# Redesigning a minibinder against a phasin domain-containing protein

Our target is a phasin domain-containing protein from Pseudomonadota.

Target sequence: MEIIMSKSTTQFDKIMKDSQSFGTQYSDAYTKSGEIFKKGMEDMVSTMVSLTKDSAAKRSEFVKQVMSSKTPNEFAEMQSKIAKESFDDFMKGANKISEIGVKILTESSEPVSKEVQKSMQKAKKSMAA

Starting binder sequence: MLYHMMKRAAILVGLGDPEGAREALREIERYVAEHPPDDEEEEEARLLLPMFKAAVEDVLANN

A model of the two together, with the target as the first chain:
């Protein structure tokens, strides 16, 4: 009976199961992927902390600006400017975190991906021979 | 436990198995719903989970 699923998907599932069932040839790759993943997640935490500190500093400056307003028009202009700056900063922070997340996904999978490619090349040679 | 599950999901994404990655995310969500955090490391992972899920979904949507 032919499998409807793609051949690469089936080999991927097999390699993941072999890695989880203590396959020695993938154990080092899986461990290295975990180290890269953990370091990437620590970098994401560090970035979030930095963005929070920057936000706190800007909140302090915002209070000063609001307290210096002398007319209703000055207050309204200040609020509009601060709202725009806050939105822009939020979007910059969100984009930076998203970029780190994609980087984590890409870099943490590379050691396992290399072992998968080696296994596929060996299988090709065995079939050719 | 939760970091291990997230690592596996990340590997599935990077190796081009979107169906496996989505199933791994569902397993993570079920695990979080059924288990309170056991230690500081898991509490940390739970804080990062929304951003991690968004990153996975972003990569899968771009294929």
């Amino acid at each position: 009976m032919e499998i409807i699923m793609s051949k690469s998907t089936t080999q991927f599932d097999k390699i993941m199961k072999d890695s989880q069932s203590f396959g020695t040839q993938y154990s080092d790759a899986y461990t290295k992927s975990g180290e890269i993943f953990k370091k990437g997640m620590e970098d994401m935490v560090s970035t979030m902390v930095s963005l929070t500190k920057d936000s706190a500093a800007k909140r302090s400056e915002f209070v000063k600006q609001v307290m210096s307003s002398k007319t209703p028009n000055e207050f309204a202009e200040m609020q509009s400017k601060i709202a725009k700056e806050s939105f822009d900063d939020f979007m910059k922070g969100a984009n930076k975190i998203s970029e780190i997340g994609v980087k984590i996904l890409t870099e943490s999978s590379e050691p396992v991906s290399k072992e998968v490619q080696k296994s596929m090349q060996k299988a090709k040679k065995s079939m050719a021979a | 436990m939760l970091y291990h599950m997230m690592k596996r999901a990340a590997i599935l994404v990077g190796l081009g198995d979107p169906e496996g990655a989505r199933e791994a995310l569902r397993e993570i969500e079920r695990y979080v719903a059924e288990h309170p955090p056991d230690d500081e490391e898991e509490e940390e992972a739970r804080l990062l989970l929304p951003m991690f899920k968004a990153a996975v979904e972003d990569v899968l949507a771009n294929n």

Every structure and outcome we discuss is computed, and no affinity has been measured.

## Trial 1: L15H

We begin with L15H, and the design comes out behind in the prediction. The binder's Leu15, in helix 1, rests against Phe12, Ser113 and Val116 of the target. With histidine there, the model cannot place the binder reliably. A polar ring is probably a poor substitute for leucine on this largely greasy patch. The starting design remains our baseline.

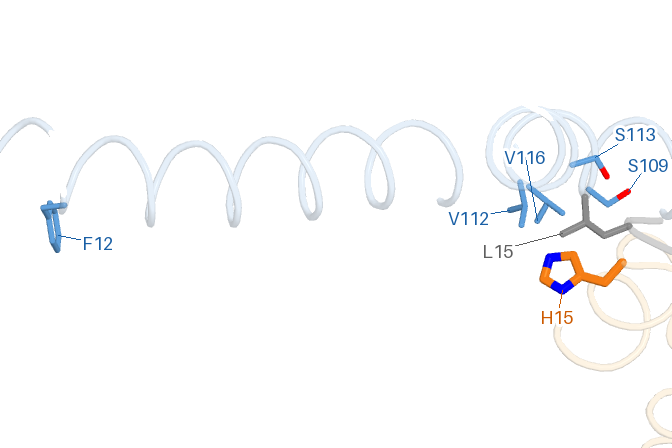
L15H beside target Phe12, Ser113 and Val116, with the old side chain in gray, the new one in orange and the target's residues in blue. Only one of the repeated predictions is pictured each time, with dashes for its possible hydrogen bonds; the text goes by what most predictions agree on, which may be fewer bonds.

## Trial 2: V13Y

With V13Y, the binder is less likely to bind, by the model. Its Val13, also in helix 1, has no consistent contact with the target, yet tyrosine here leaves the docking uncertain. The contacts don't explain why, though a large ring might disturb the binder's own fold. We keep valine.

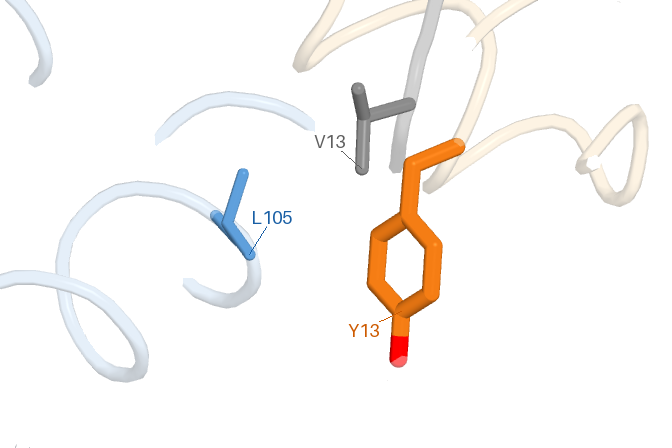
V13Y, shown with target Leu105.

## Trial 3: L48P

Next comes L48P, which the prediction puts ahead. Leu48, in the binder's helix 3, lies against target Met41, Met44 and Val45, and proline keeps those same partners. Meanwhile, the binder's Phe52 now reaches Met41 too.

Proline usually strains a helix, but it is also compact and nonpolar. Perhaps it lets this helix settle closer to the target. L48P enters the baseline.

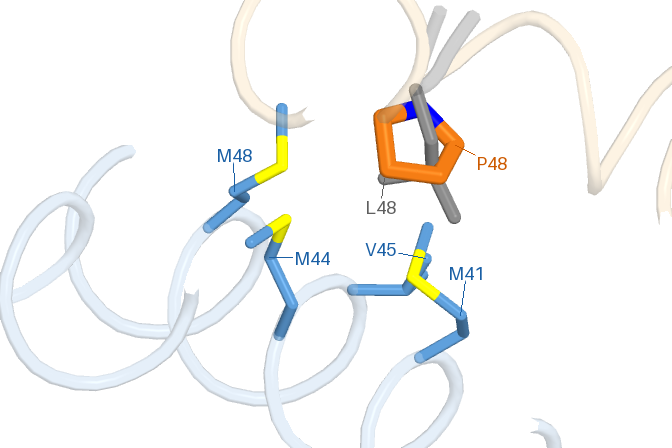
L48P among target Met41, Met44, Val45 and Met48.

## Trial 4: F52L

F52L falls far behind in the prediction. The binder's Phe52, in helix 3, spans target Phe37, Met41 and Leu105, and with leucine no dependable complex emerges. Both side chains are hydrophobic, so greasiness alone is evidently not enough. The site seems to suit the particular reach and flat shape of a phenyl ring, and Phe52 stays.

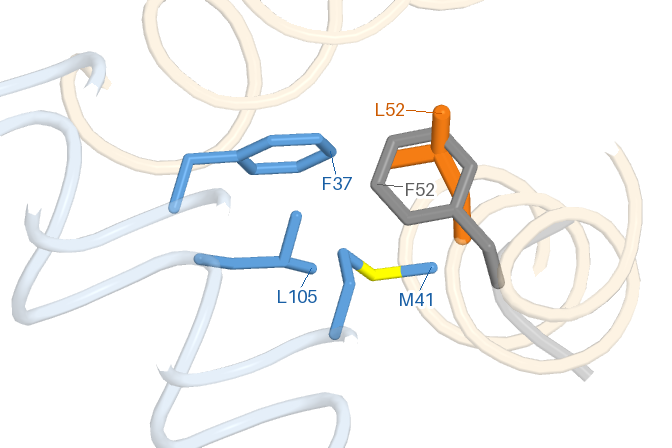
F52L with target Phe37, Met41 and Leu105, the variant laid onto the earlier design's pose.

## Trial 5: G14S

The replacement G14S makes binding much less likely, by the model. Gly14, in the binder's helix 1, only grazes target Ser109 and Ser113, and the serine variant has no convincing placement. There may be no room for a side chain where the helices pass so close, or the binder may need glycine's backbone freedom. We leave the glycine alone.

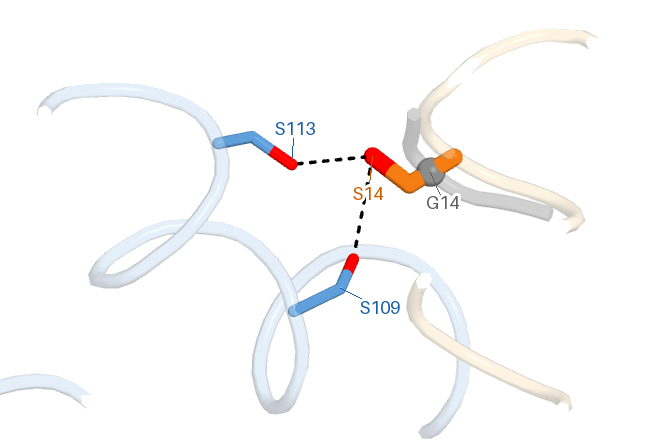
G14S next to target Ser109 and Ser113.

## Trial 6: P18R, L47Y and M51A

Now we take P18R, L47Y and M51A together, and the design comes out ahead in the prediction. Binder position 18, in helix 2, makes no lasting target contact as either proline or arginine. In helix 3, Leu47 touches target Met48, while Tyr47 covers Val45 as well. Met51 meets target Met44 and Ile97, and the smaller Ala51 retains only Met44.

Broader coverage by the tyrosine ring is a plausible benefit, but we cannot separate the three effects. All three are carried forward.

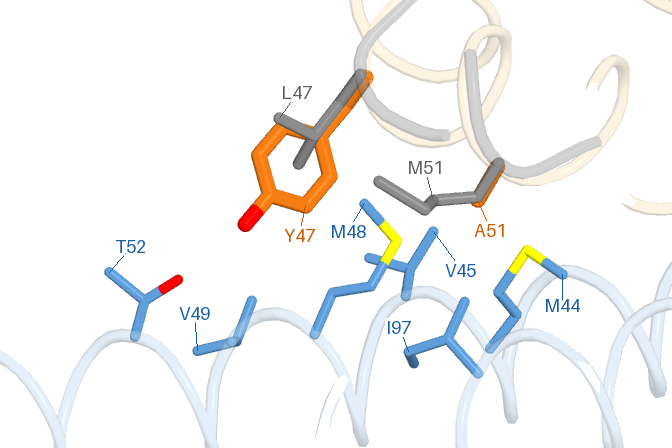
L47Y and M51A near target Met44, Val45, Met48 and Ile97, with the old binder laid onto the new pose.

## Trial 7: Y47V and F52W

Pairing Y47V with F52W leaves the design far behind the baseline in the prediction. The model no longer settles on how the two proteins meet. Valine offers less surface than the binder's Tyr47 for target Val45 and Met48, while tryptophan may be too bulky for the space that Phe52 fills among Phe37, Met41 and Leu105. Either could be responsible, and neither is kept.

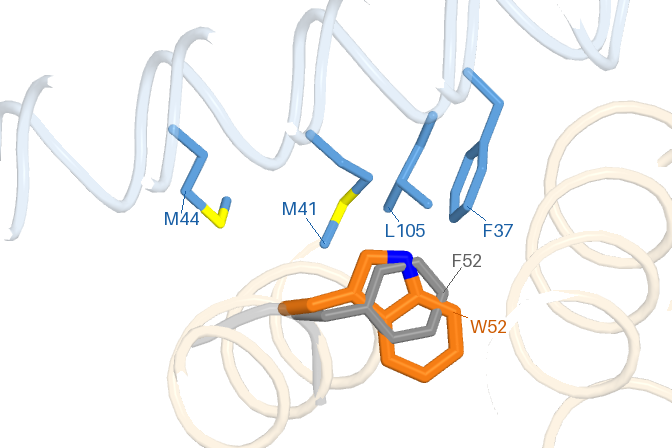
F52W with target Phe37, Met41, Met44 and Leu105, the variant laid onto the earlier design's pose.

## Trial 8: M1T, Y47P and A55D

With M1T, Y47P and A55D, the binder is far less likely to bind, by the model, and its position on the target becomes uncertain. Its Met1 has no regular target partner to lose. Proline at 47, however, removes the ring lying over target Val45 and Met48 and puts consecutive prolines into helix 3. Aspartate at 55 brings a charge to where alanine sits snugly against target Gly101.

Both helix 3 changes are reasonable suspects, though neither is tested alone. The baseline stands.

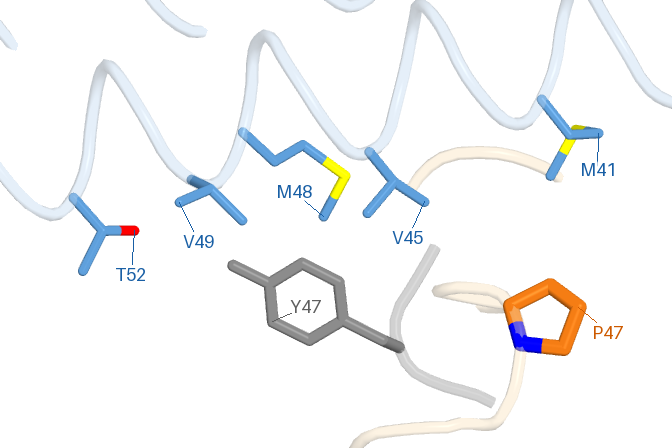
Y47P near target Val45 and Met48, the variant laid onto the earlier design's pose.

## Trial 9: I11L

I11L comes out about level in the prediction. The binder's Ile11, in helix 1, leans on target Tyr30 and Val112. Leucine does the same and also touches Ser109. This site appears to accept either shape of a medium hydrophobic side chain, and the extra contact brings no clear advantage. We stay with isoleucine.

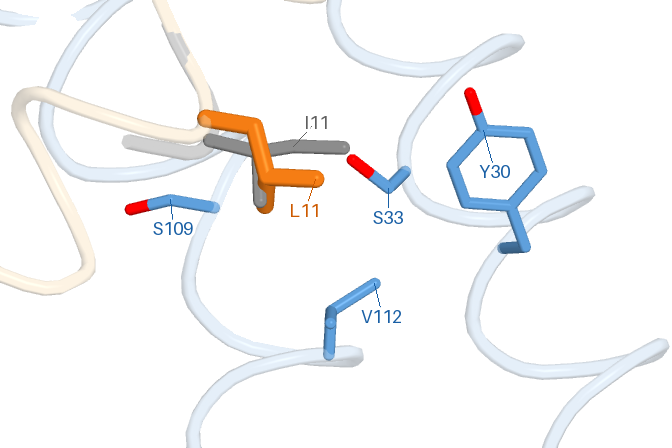
I11L beside target Tyr30, Ser109 and Val112.

## Trial 10: M1K

On its own, M1K lowers the modelled likelihood of binding. This is the loop at the very start of the binder, and neither methionine nor lysine holds on to the target. The contacts offer no explanation here, so we simply retain Met1.

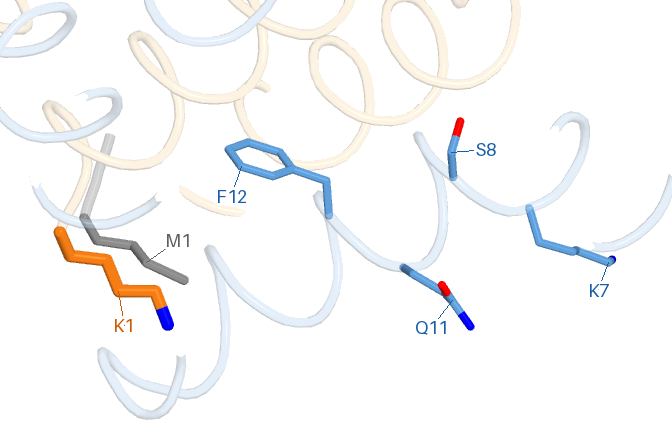
M1K, shown with target Lys7, Ser8, Gln11 and Phe12.

## Trial 11: K7I

The model rates K7I as more likely to bind. Lys7, in the binder's helix 1, lies across target Tyr30, Gly34 and Phe37, and isoleucine meets the same residues. An uncharged side chain may suit this aromatic surface better than one ending in a positive charge.

Elsewhere, the binder's Leu15 picks up target Thr9. Its Arg8 gains a contact with target Met16, though it also approaches the like charge of Lys17. Ile7 joins the baseline.

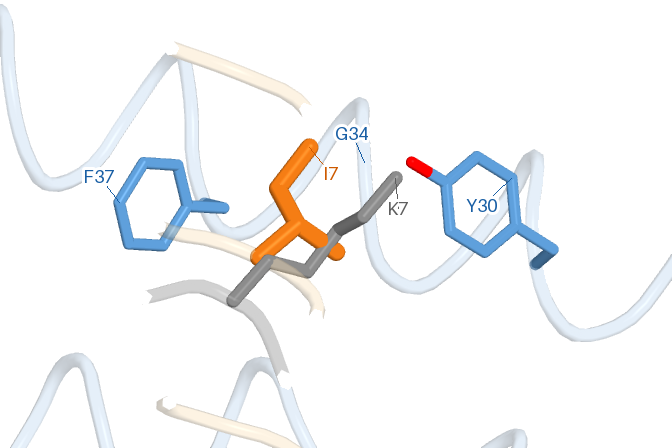
K7I against target Tyr30, Gly34 and Phe37.

## Trial 12: H4S and A51Y

H4S and A51Y together come out behind in the prediction. The binder's His4, in helix 1, both lies against target Tyr30 and hydrogen bonds to it, whereas the shorter serine hardly reaches it. At binder position 51, tyrosine adds target Met48 and Ile97 to alanine's contact with Met44. The binder's Leu15 also lets go of target Thr9, and its Glu27 loses a salt bridge to target Lys17.

The cost could come from the missing hydrogen bond, from crowding at 51, or from both. We keep neither replacement.

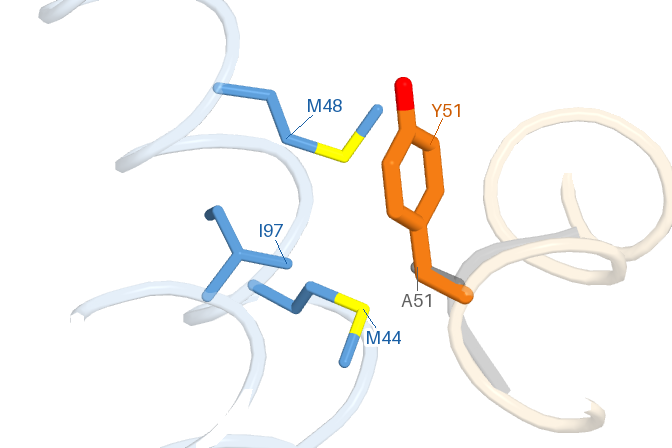
A51Y near target Met44, Met48 and Ile97.

## Trial 13: A10G

Trimming the binder with A10G makes it less likely to bind, by the model. Ala10, in helix 1, touches target Phe37, while glycine merely brushes Leu105 and Ser109. The binder's Arg8 moves from target Met16 and Lys17 toward Phe12, and its Leu15 loses Thr9. Alanine's methyl group probably fills a small gap and helps keep the helix firm, so it stays.

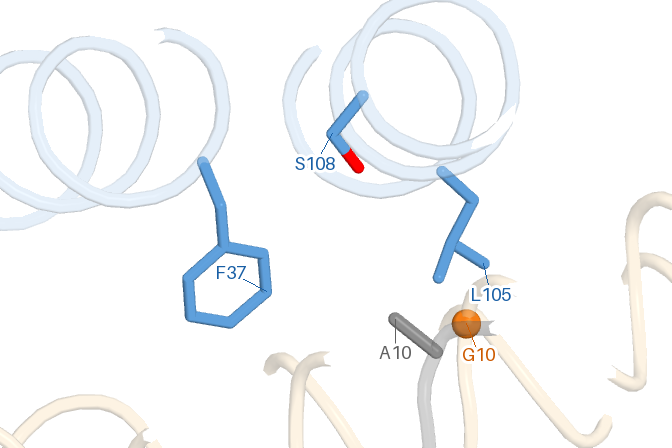
A10G with target Phe37, Leu105 and Ser108.

## Trial 14: L15Y

The prediction places L15Y behind the baseline. Here the binder's Leu15 reaches target Thr9, Phe12, Ser113 and Val116, and tyrosine holds only Val116. The binder also loses Arg8's contact with target Met16 and Glu27's salt bridge to target Lys17.

Recall that histidine also trailed leucine. Taken together, the results suggest that a branched aliphatic side chain fits here better than a rigid ring with a polar group. Leu15 remains.

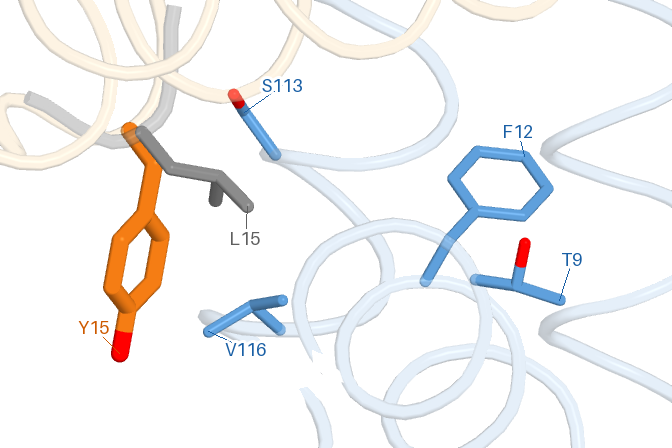
L15Y among target Thr9, Phe12, Ser113 and Val116.

## Trial 15: R8Y, E19I and Y47R

Combining R8Y, E19I and Y47R gives a design that is less likely to bind, by the model. The binder's Arg8, in helix 1, forms a salt bridge with target Asp13 and touches Met16, albeit close to the positive Lys17. Tyrosine trades all that for a contact with Gln11. Binder position 19, in helix 2, has no steady partner before or after. Arginine at 47 just skims target Met48, where tyrosine covers both it and Val45.

The whole binder shifts, with its Ile11, Leu15 and Glu27 losing target Phe12, Thr9 and Lys17, respectively. We cannot blame any one replacement, and the baseline is unchanged.

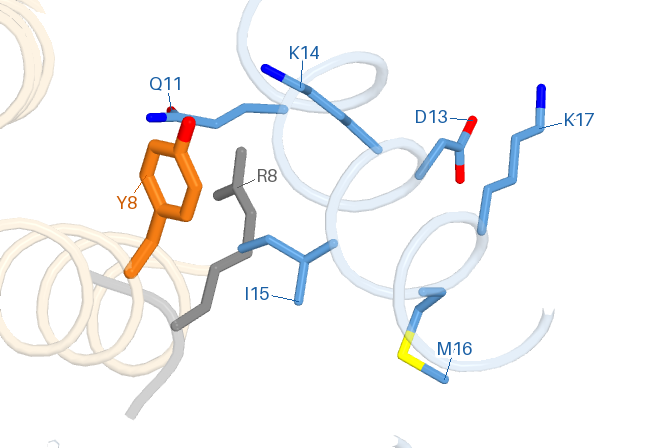
R8Y near target Gln11, Asp13, Met16 and Lys17.

## Trial 16: A55L

With A55L, the design comes out behind in the prediction. The binder's Ala55 faces target Gly101, and leucine extends to Leu105 as well. But look at the rest of the binder: Tyr3 loses target Met41, Ala51 loses Met44, and Val59 loses Val102. Leucine may act as a wedge, gaining a local contact while propping the surfaces apart. We do not carry it forward.

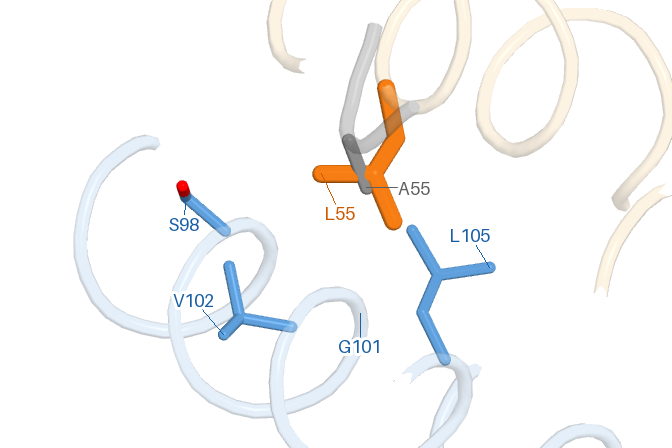
A55L facing target Gly101, Val102 and Leu105.

## Trial 17: I7Q and A55V

I7Q with A55V moves the design ahead in the prediction. The binder's Gln7 keeps isoleucine's contacts with target Tyr30, Gly34 and Phe37, and adds hydrogen bonds to the Tyr30 backbone and to Ser33. Its Val55 stays against target Gly101 and gains Val102, while Ala51 picks up Met48. In exchange, the binder's Tyr3, Arg8 and Glu27 give up target Lys38, Met16 and Lys17, respectively.

Glutamine is uncharged like isoleucine but can also engage polar groups, and valine may fill space without leucine's length. The credit belongs to the pair, and both enter the baseline.

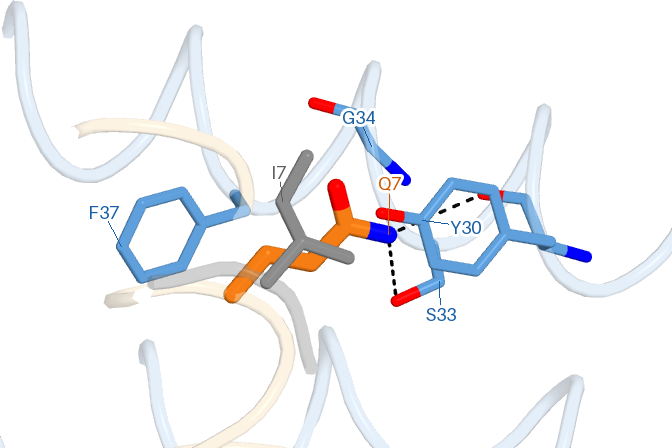
I7Q with target Tyr30, Ser33, Gly34 and Phe37.

## Trial 18: Q7K

Q7K restores the original lysine, and binding becomes less likely, by the model. Lysine still touches target Gly34 and Phe37, but it lacks glutamine's contact with Tyr30 and its hydrogen bonds. The binder's His4 also loses its hydrogen bond to Tyr30. Its Tyr3 gains contact with target Lys38, including a backbone hydrogen bond, and its Leu15 gains Val112, apparently without making up the difference.

Lysine has now trailed both isoleucine and glutamine, which suggests that this site prefers a neutral residue. We keep Gln7.

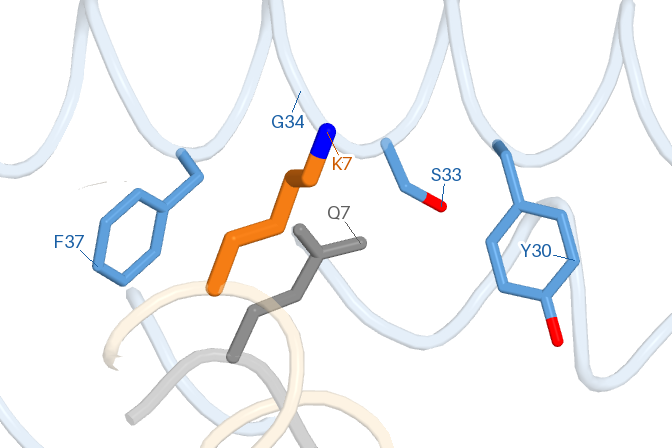
Q7K beside target Tyr30, Ser33, Gly34 and Phe37.

## The resulting design

The best design is the one from trial 17, which differs from the start by K7Q, P18R, L47Y, L48P, M51A and A55V. It comes out far ahead of the starting binder in the prediction, and the model is confident about its interface.

Final binder sequence: MLYHMMQRAAILVGLGDREGAREALREIERYVAEHPPDDEEEEEARYPLPAFKAVVEDVLANN

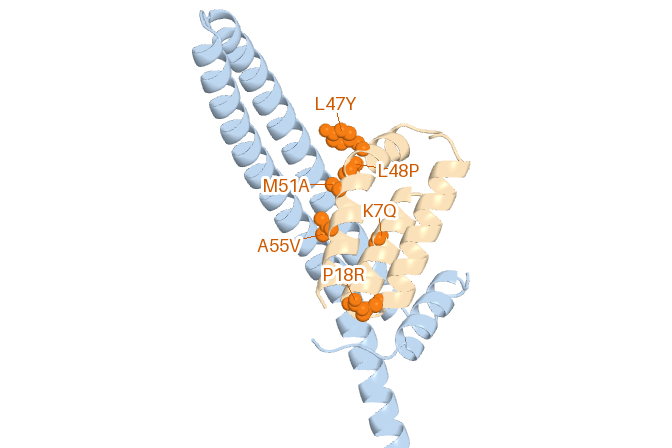
The whole final complex, with the target in pale blue, the binder in pale orange and the side chains that differ from the start as orange spheres.

## What this target wants

The predictions favor a mostly hydrophobic face built from binder helices 1 and 3. At its center is Phe52, against target Phe37, Met41 and Leu105, supported by Tyr3, Met6, Ala10, Val56 and Val59 of the binder. Along helix 3, they favor a compact Pro48 against target Met41 and Val45. Tyr47 over target Val45 and Met48, a small Ala51, and Val55 opposite target Gly101 also belong to the favored design, though each arrived with other replacements.

In helix 1, the model prefers a neutral residue at 7, with glutamine able to hydrogen bond to target Tyr30 and Ser33. It accepts isoleucine or leucine at 11, and prefers glycine at 14 and leucine at 15. Around the edges, the binder's His4 hydrogen bonds to target Tyr30, while its Arg8 and Glu41 form salt bridges with target Asp13 and Lys38, although their separate contributions are untested.

The predictions argue against leucine at 52 or 55, lysine at 7, glycine at 10, serine at 14, and polar rings at 15. Even positions 1 and 13, with no steady target contact, are not free to change. Above all, they favor side chains sized to their space, since a new contact can come at the expense of the fit around it.